Interviewer: How does a small protein hold on to a site where greasy and charged side chains lie together across helix, strand and loop? It has to cover the former without leaving the latter short of water or partners. Here the binder has 76 residues, and the target is a DUF3305 domain-containing protein from Pseudomonadota.

The target sequence: MSQPEPALPADAAPSLTVWYGRIPVDGNRWIDHRWEIVGLELDAAAPQTSADGQRVPRASPPLQLHGDEAEGYLLNLTASEPSLFVLVRTAEDDGNPAEAGPPRIAAISASFHEAARWIDGGETVERLPLPATWAEAIEAYARSRLKPPEEKRPKRRYAEAGDKHERPGH

The starting binder: RRRRRFLLEEFKRQLEKPFPPPVVEELMRAFEKALGDDNPSPSDLVSVIFSVLNENGFPFDEYKEAFKILRKFRRR

Computed backbone of the complex, before any changes:
Amino acid sequence: MSQPEPALPADAAPSLTVWYGRIPVDGNRWIDHRWEIVGLELDAAAPQTSADGQRVPRASPPLQLHGDEAEGYLLNLTASEPSLFVLVRTAEDDGNPAEAGPPRIAAISASFHEAARWIDGGETVERLPLPATWAEAIEAYARSRLKPPEEKRPKRRYAEAGDKHERPGH
Amino acid sequence: RRRRRFLLEEFKRQLEKPFPPPVVEELMRAFEKALGDDNPSPSDLVSVIFSVLNENGFPFDEYKEAFKILRKFRRR
Repeated sequence: MSQPEPALPADAAPSLTVWYGRIPVDGNRWIDHRWEIVGLELDAAAPQTSADGQRVPRASPPLQLHGDEAEGYLLNLTASEPSLFVLVRTAEDDGNPAEAGPPRIAAISASFHEAARWIDGGETVERLPLPATWAEAIEAYARSRLKPPEEKRPKRRYAEAGDKHERPGH
Repeated sequence: RRRRRFLLEEFKRQLEKPFPPPVVEELMRAFEKALGDDNPSPSDLVSVIFSVLNENGFPFDEYKEAFKILRKFRRR
């Protein structure tokens, strides 16, 4: 029986709710409002759209940690504001542009590298502050999987003697 | 070589629109170092943008602008 991939250190991954706020668009009132992520709530019991429609919840997939992303986690954790990166898909992205409401949450990640790949692929990526209670667990995971780099060295057979990789000069 | 240099100059010119010159110079130095390796991956170039802009305190929305410019450059 294969072992499951580890999640966050809680014995069950928390349920994640991303909260959207409805923001008016200045200078073009007949076009629309926009949706902006305003918070993340863990283990919300029954999140519901606010009575005034100004706050709308969206369920997120759980945060999963992967060893290949360890360096991306550490870059994020050492930044001035560690973040969660959220991959969002609008109804237009899903081929249903008439659908109302904020985007759905397709993925979530604490890795700078994963967020960078999403952005480079043309995806819409948003960010949230990383919950402080997660930072320690993510760091411990990343350090357990990161291979320690020794001193960077030129690894050539003819190390300094191989300085002729340039073509013979004219 | 000559083609690569021409594309890098165009890329630099586009970066100079939203970013101040010292930041652009730092970006170009890091890109040229990464491009000196054998076939850097797309994520290597994106990681350069993250590193430089994060160290200079830019907000995430400005990263998105740099990534848009990079995407146009790489469609070649």

Designer: Every structure and outcome here is computed; no binding has been measured. Each candidate is built on the incumbent, the best design so far, and compared with it.

Interviewer: With V46T and N54S in helix 3 and R74M in helix 4, does the candidate bind less well than the start?

Designer: Yes, less well, by prediction. Neither design settles into a reliable pose, so contacts can't explain why.

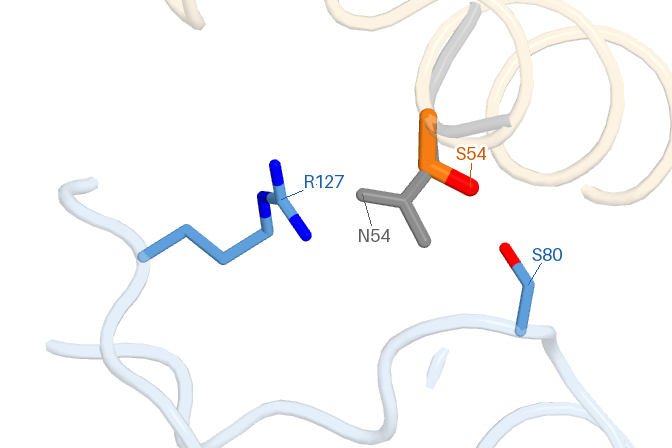
N54S near target Ser80 and Arg127, old binder laid onto the new pose, with the old side chain gray, the new orange and target residues blue. The close-ups each come from a single predicted structure, whose polar contacts are dashed; a bond that most other predictions lack is treated as absent in the text.

Interviewer: Does R74A alone reduce affinity?

Designer: Yes, it reduces predicted affinity. Helix 4 loses a positive charge, but again there is no trustworthy pose to interpret.

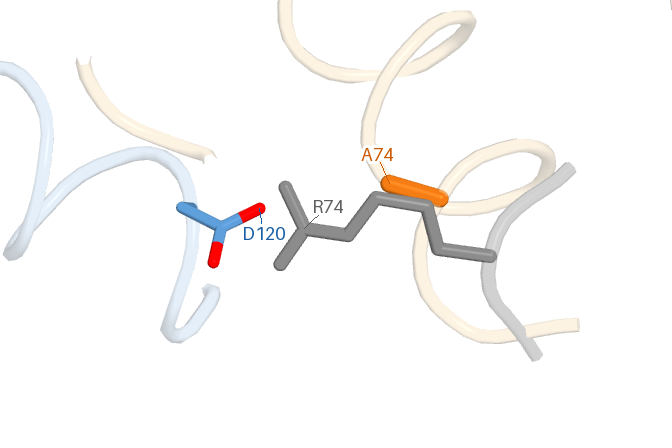
R74A beside target Asp120.

Interviewer: What do P22H, P42S and F60W do to binding strength?

Designer: Modelled strength increases, making this the incumbent. A definite pose appears: binder Ser42, in a loop, hydrogen-bonds to target Asp120, and Trp60, in binder helix 4, rests against target Val125 and Arg127. His22, in binder helix 2, makes no lasting contact. Serine offers a donor that proline lacks, and tryptophan a broader ring, but the credit can't be divided.

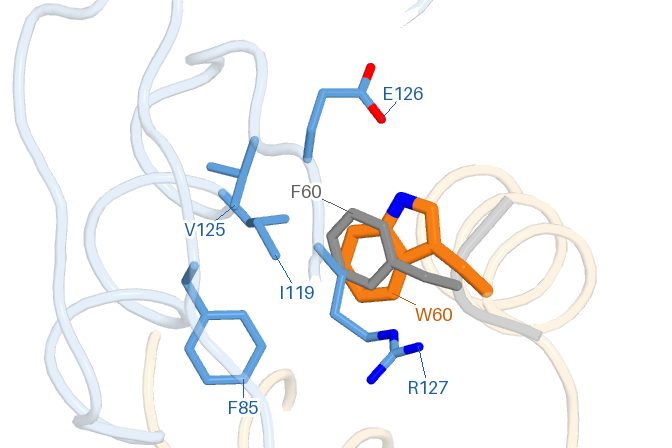
F60W among target Phe85, Ile119, Val125, Glu126 and Arg127.

Interviewer: Does K64M, in helix 4, strengthen or weaken the complex?

Designer: It weakens it in the prediction. Binder Lys64 forms a salt bridge with target Glu126, which neutral methionine cannot do. That loss may be why the pose becomes uncertain.

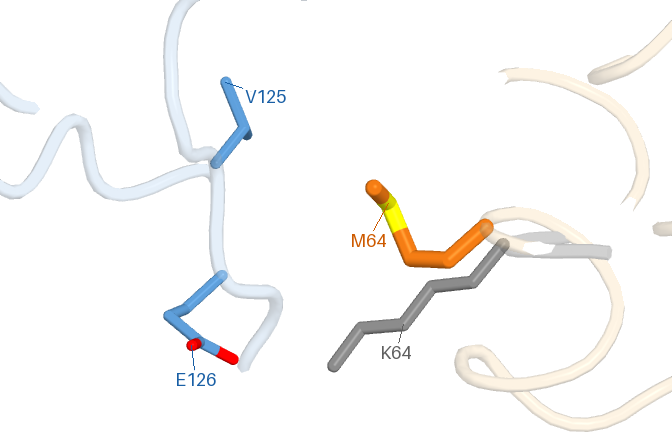
K64M beside target Val125 and Glu126.

Interviewer: Would you expect R1S to help the binder engage?

Designer: No, predicted engagement seems unaffected. The pose differs, but neither residue at the binder's tip holds on to the target. The incumbent stays.

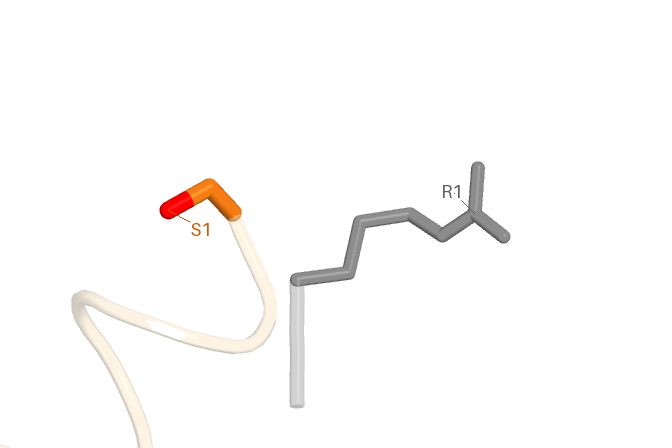
R1S, old binder laid onto the new pose, with no target residue near enough to draw.

Interviewer: Is the effect of S43A, N54F and E55P on affinity positive, negative or null?

Designer: Strongly negative, as computed. In the incumbent's helix 3, Ser43 touches target Ala116, Asn54 meets target Ala79, Ser80 and Phe112, and Glu55 grazes target Ser80. The candidate has no dependable pose. Proline may disrupt the helix, though its effect isn't isolated.

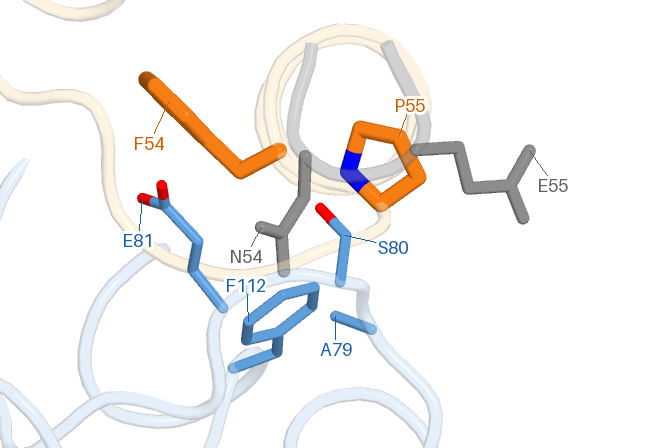
N54F and E55P laid onto the earlier pose, near target Ala79, Ser80, Glu81 and Phe112.

Interviewer: Does the F50L candidate bind less well than the incumbent?

Designer: No, it is predicted to bind far better, and it takes over. Phe50, in binder helix 3, contacts target Phe85, Phe112, Ala115, Ala116 and Ile119; leucine keeps only Phe112 and Ala116. But the pose shifts, and binder Asn54 and Tyr63 gain hydrogen bonds to the target's Ser80 backbone and Arg127, respectively. The smaller hydrophobic residue plausibly lets its neighbours seat better.

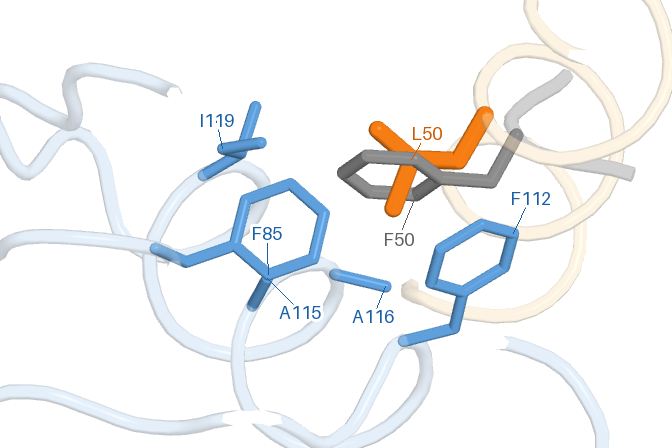
F50L among target Phe85, Phe112, Ala115, Ala116 and Ile119.

Interviewer: Do E10D and S47L reduce affinity?

Designer: No, they raise modelled affinity, and both are kept. Position 10, in binder helix 1, has no stable contact either way. In helix 3, Ser47 only brushes the target, whereas Leu47 lies against target Phe112, His113, Lys155 and Tyr158. Binder Ala30, Lys33 and Ala34 also close onto that tyrosine. Leucine's added nonpolar surface is the likelier cause, though it isn't tested alone.

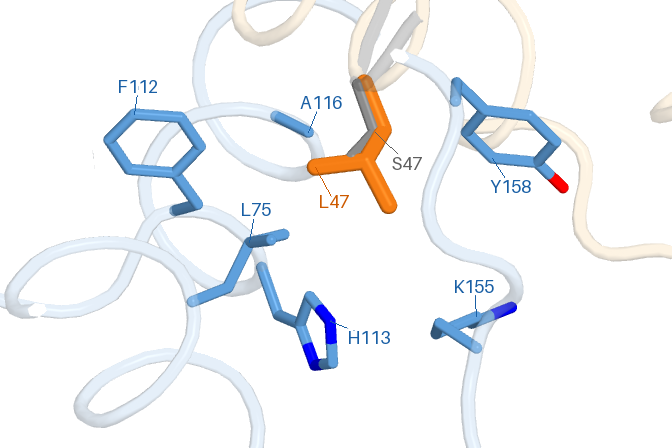
S47L near target Phe112, His113, Lys155 and Tyr158, old binder laid onto the new pose.

Interviewer: What is the impact of W60Y on binding strength?

Designer: Predicted strength is about the same, so tryptophan stays. Both rings hydrogen-bond to the target's Val125 backbone and cover its Val125, Glu126 and Arg127. Tryptophan's further reach to target Phe85 and Ile119 seems dispensable, perhaps because binder Leu50 picks up Phe85.

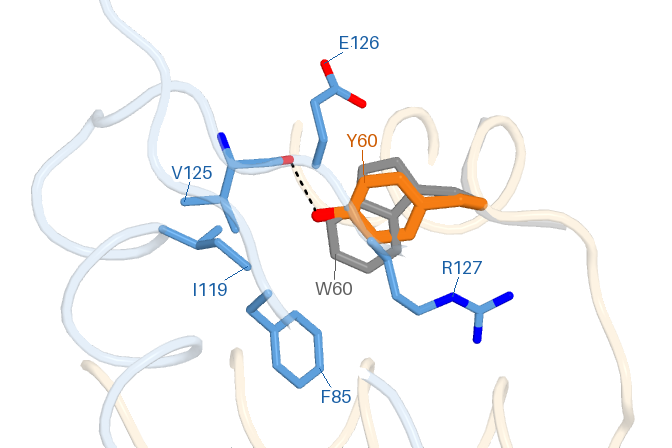
W60Y among target Phe85, Ile119, Val125, Glu126 and Arg127.

Interviewer: Do L50W and N54Y strengthen or weaken the complex?

Designer: They greatly weaken the modelled complex. Binder Trp50 adds contact with target Phe85, but Tyr54, while still bonding to target Ser80, loses Glu81 and Phe112. The pose shifts, and binder helix 2 leaves target Tyr158. The combined bulk may push the binder out of position.

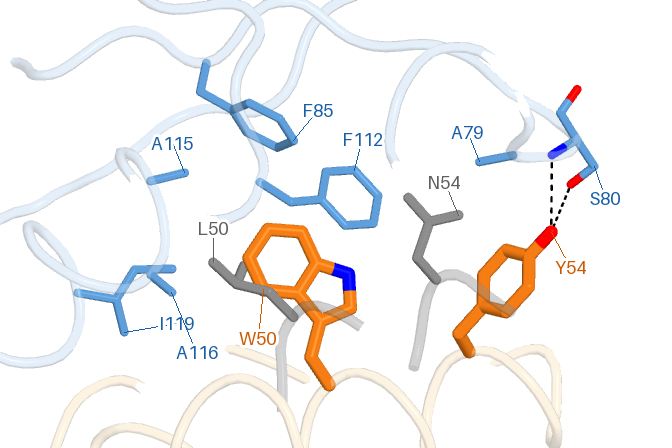
L50W and N54Y near target Ser80, Phe85, Phe112 and Ala116.

Interviewer: Would you expect E26Q, A30V and E55D to help?

Designer: No, they are expected to hinder engagement. In binder helix 2, position 26 remains peripheral and Val30 still meets target Tyr158. The shorter Asp55 loses Glu55's hydrogen bonds to target Ser80 and Gly162, and in the shifted pose binder Tyr63 leaves target Arg127. No single mutation can be blamed.

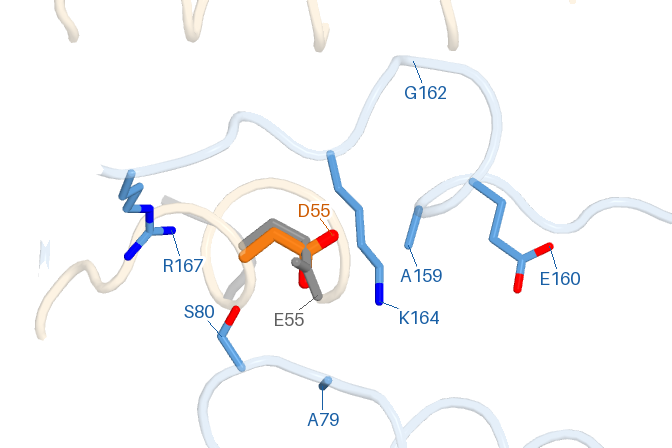
E55D near target Ala79, Ser80, Ala159 and Gly162.

Interviewer: Is the effect of D38Q, V48Q and Y63F positive, negative or null?

Designer: Very negative for predicted affinity. Binder loop residue 38 loses a glancing contact with target Arg153. In helix 3, polar Gln48 gives up valine's contact with target Tyr158, which helix 2 also leaves. Binder Phe63, lacking a hydroxyl, loses the hydrogen bond to target Arg127 and meets Ile119 instead. Either of the latter mutations could be costly.

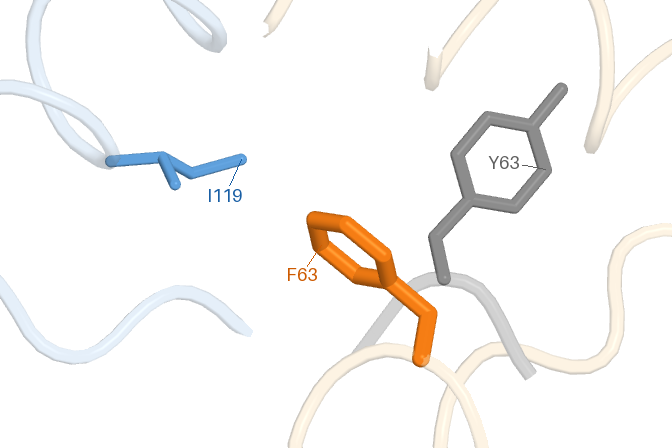
Y63F near target Ile119, old binder laid onto the new pose.

Interviewer: Does the V46L candidate bind less well?

Designer: Yes, far less well, in the model. Val46, in binder helix 3, nestles against target Ala116, Ile119 and Asp120. Leucine loses Ile119, the pose moves, and helix 2 lets go of target Tyr158. Apparently the longer side chain doesn't fit.

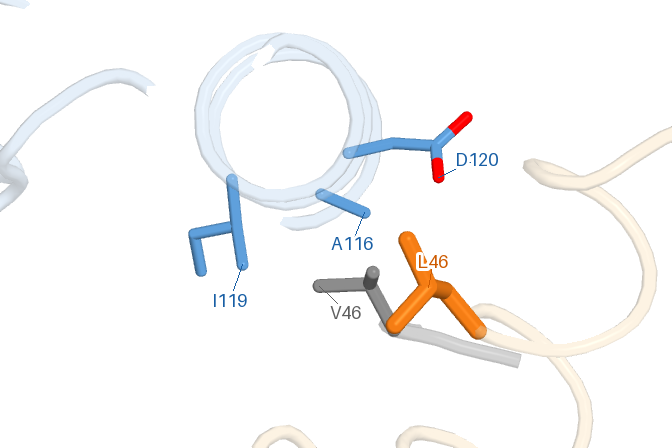
V46L against target Ala116, Ile119 and Asp120.

Interviewer: Does V46A reduce affinity?

Designer: Yes, computed affinity falls, though less sharply. Alanine keeps target Ala116 and Ile119 but loses Asp120, and binder Ala30, Lys33 and Leu47 lose target Tyr158. Taken with leucine's result, this suggests valine's size and shape suit the spot.

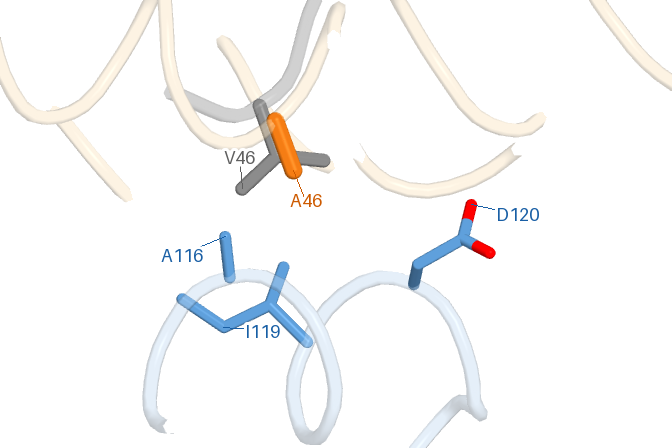
V46A against target Ala116, Ile119 and Asp120.

Interviewer: How do L50Y and E55D affect binding strength?

Designer: Predicted strength drops steeply. Binder Tyr50 keeps target Phe112 but loses Ala115 and Ala116, while Asp55 has no persistent contact. Binder Ala30 and Ala34 slip off target Tyr158. A ring at 50 may again be too bulky, but E55D confounds that reading.

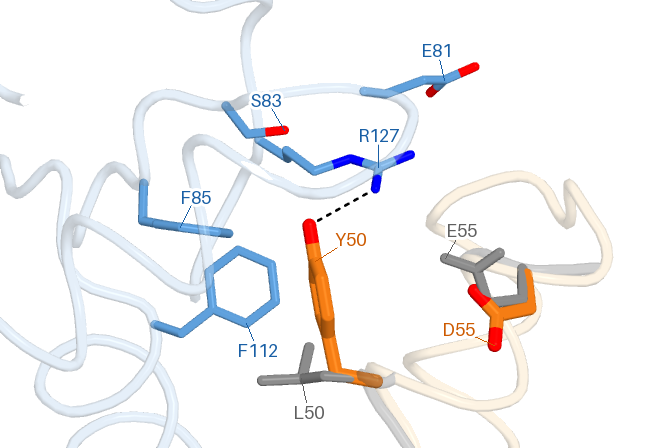
L50Y and E55D near target Glu81, Phe85 and Phe112, old binder laid onto the new pose.

Interviewer: Does E55F strengthen or weaken the complex?

Designer: Neither, by prediction, so glutamate stays. Phenylalanine gives up the hydrogen bonds to target Ser80 and Gly162 but still leans on Ala159. Those bonds seem replaceable, so their loss alone probably doesn't explain the aspartate candidates.

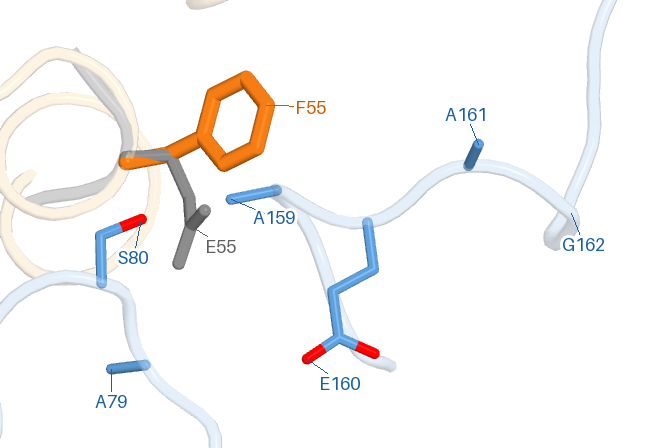
E55F near target Ser80, Ala159, Ala161 and Gly162.

Interviewer: Would you expect A34L, L47E and L50Y to help?

Designer: No, they are expected to hinder engagement severely. Binder Leu34 and Glu47 lose their predecessors' contact with target Tyr158, and Tyr50 moves toward target Leu75 and Ala79 as the pose shifts. Extra bulk, or a charge against target Phe112, could be responsible.

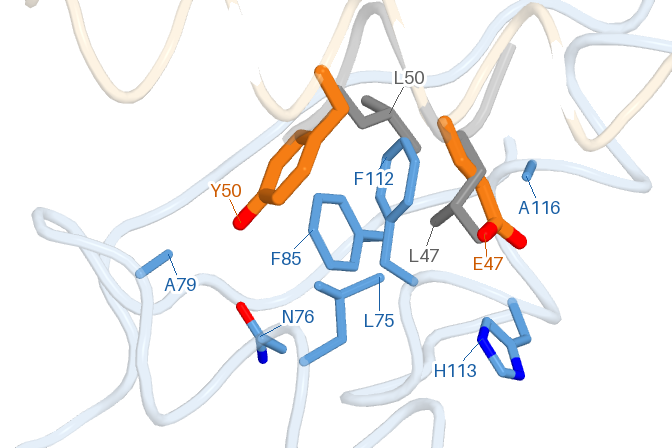
L50Y and L47E near target Leu75, Ala79, Phe112 and Ala116.

Interviewer: Which design is best overall?

Designer: The one carrying E10D, P22H, P42S, S47L, F50L and F60W. It is predicted to bind far better than the start, with a confidently modelled interface.

Its sequence: RRRRRFLLEDFKRQLEKPFPPHVVEELMRAFEKALGDDNPSSSDLVLVILSVLNENGFPWDEYKEAFKILRKFRRR

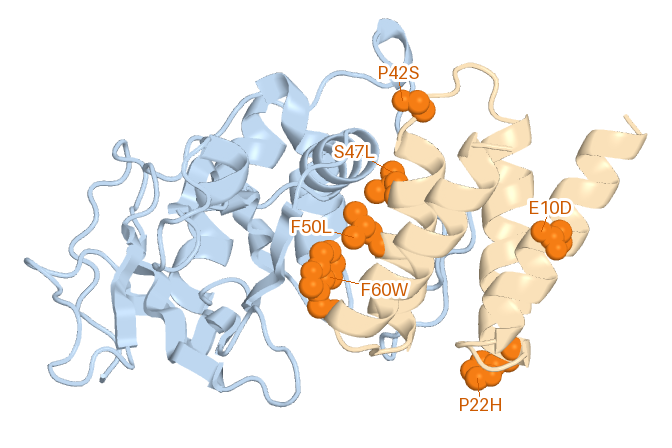
The final complex, target pale blue and binder pale orange, with side chains that differ from the start as orange spheres.

Interviewer: What does this target want from a binder?

Designer: The predictions favor moderately sized aliphatic residues on binder helix 3, namely Val46, Leu47 and Leu50, against the target helix running through Phe112 and Asp120. Binder Ala30, Lys33, Ala34, Leu47 and Val48 gather around target Tyr158, an arrangement that weaker candidates repeatedly disturb.

They also favor a hydrogen-bonding aromatic at binder position 60, tryptophan or tyrosine, by target Val125. Polar partners surround this core: binder Ser42 with target Asp120, Asn54 with the target's Ser80 and Glu81 backbone, Tyr63 with target Arg127, and Lys64 with target Glu126. Only the last pairing is probed by a lone mutation. Binder position 55 accepts glutamate or phenylalanine.

The predictions argue against resizing binder Val46, putting an aromatic ring at 50 or removing the charge at 64. Less certainly, since these come with other mutations, they disfavor glutamate at 47, glutamine at 48, rings at 54, and aspartate or proline at 55.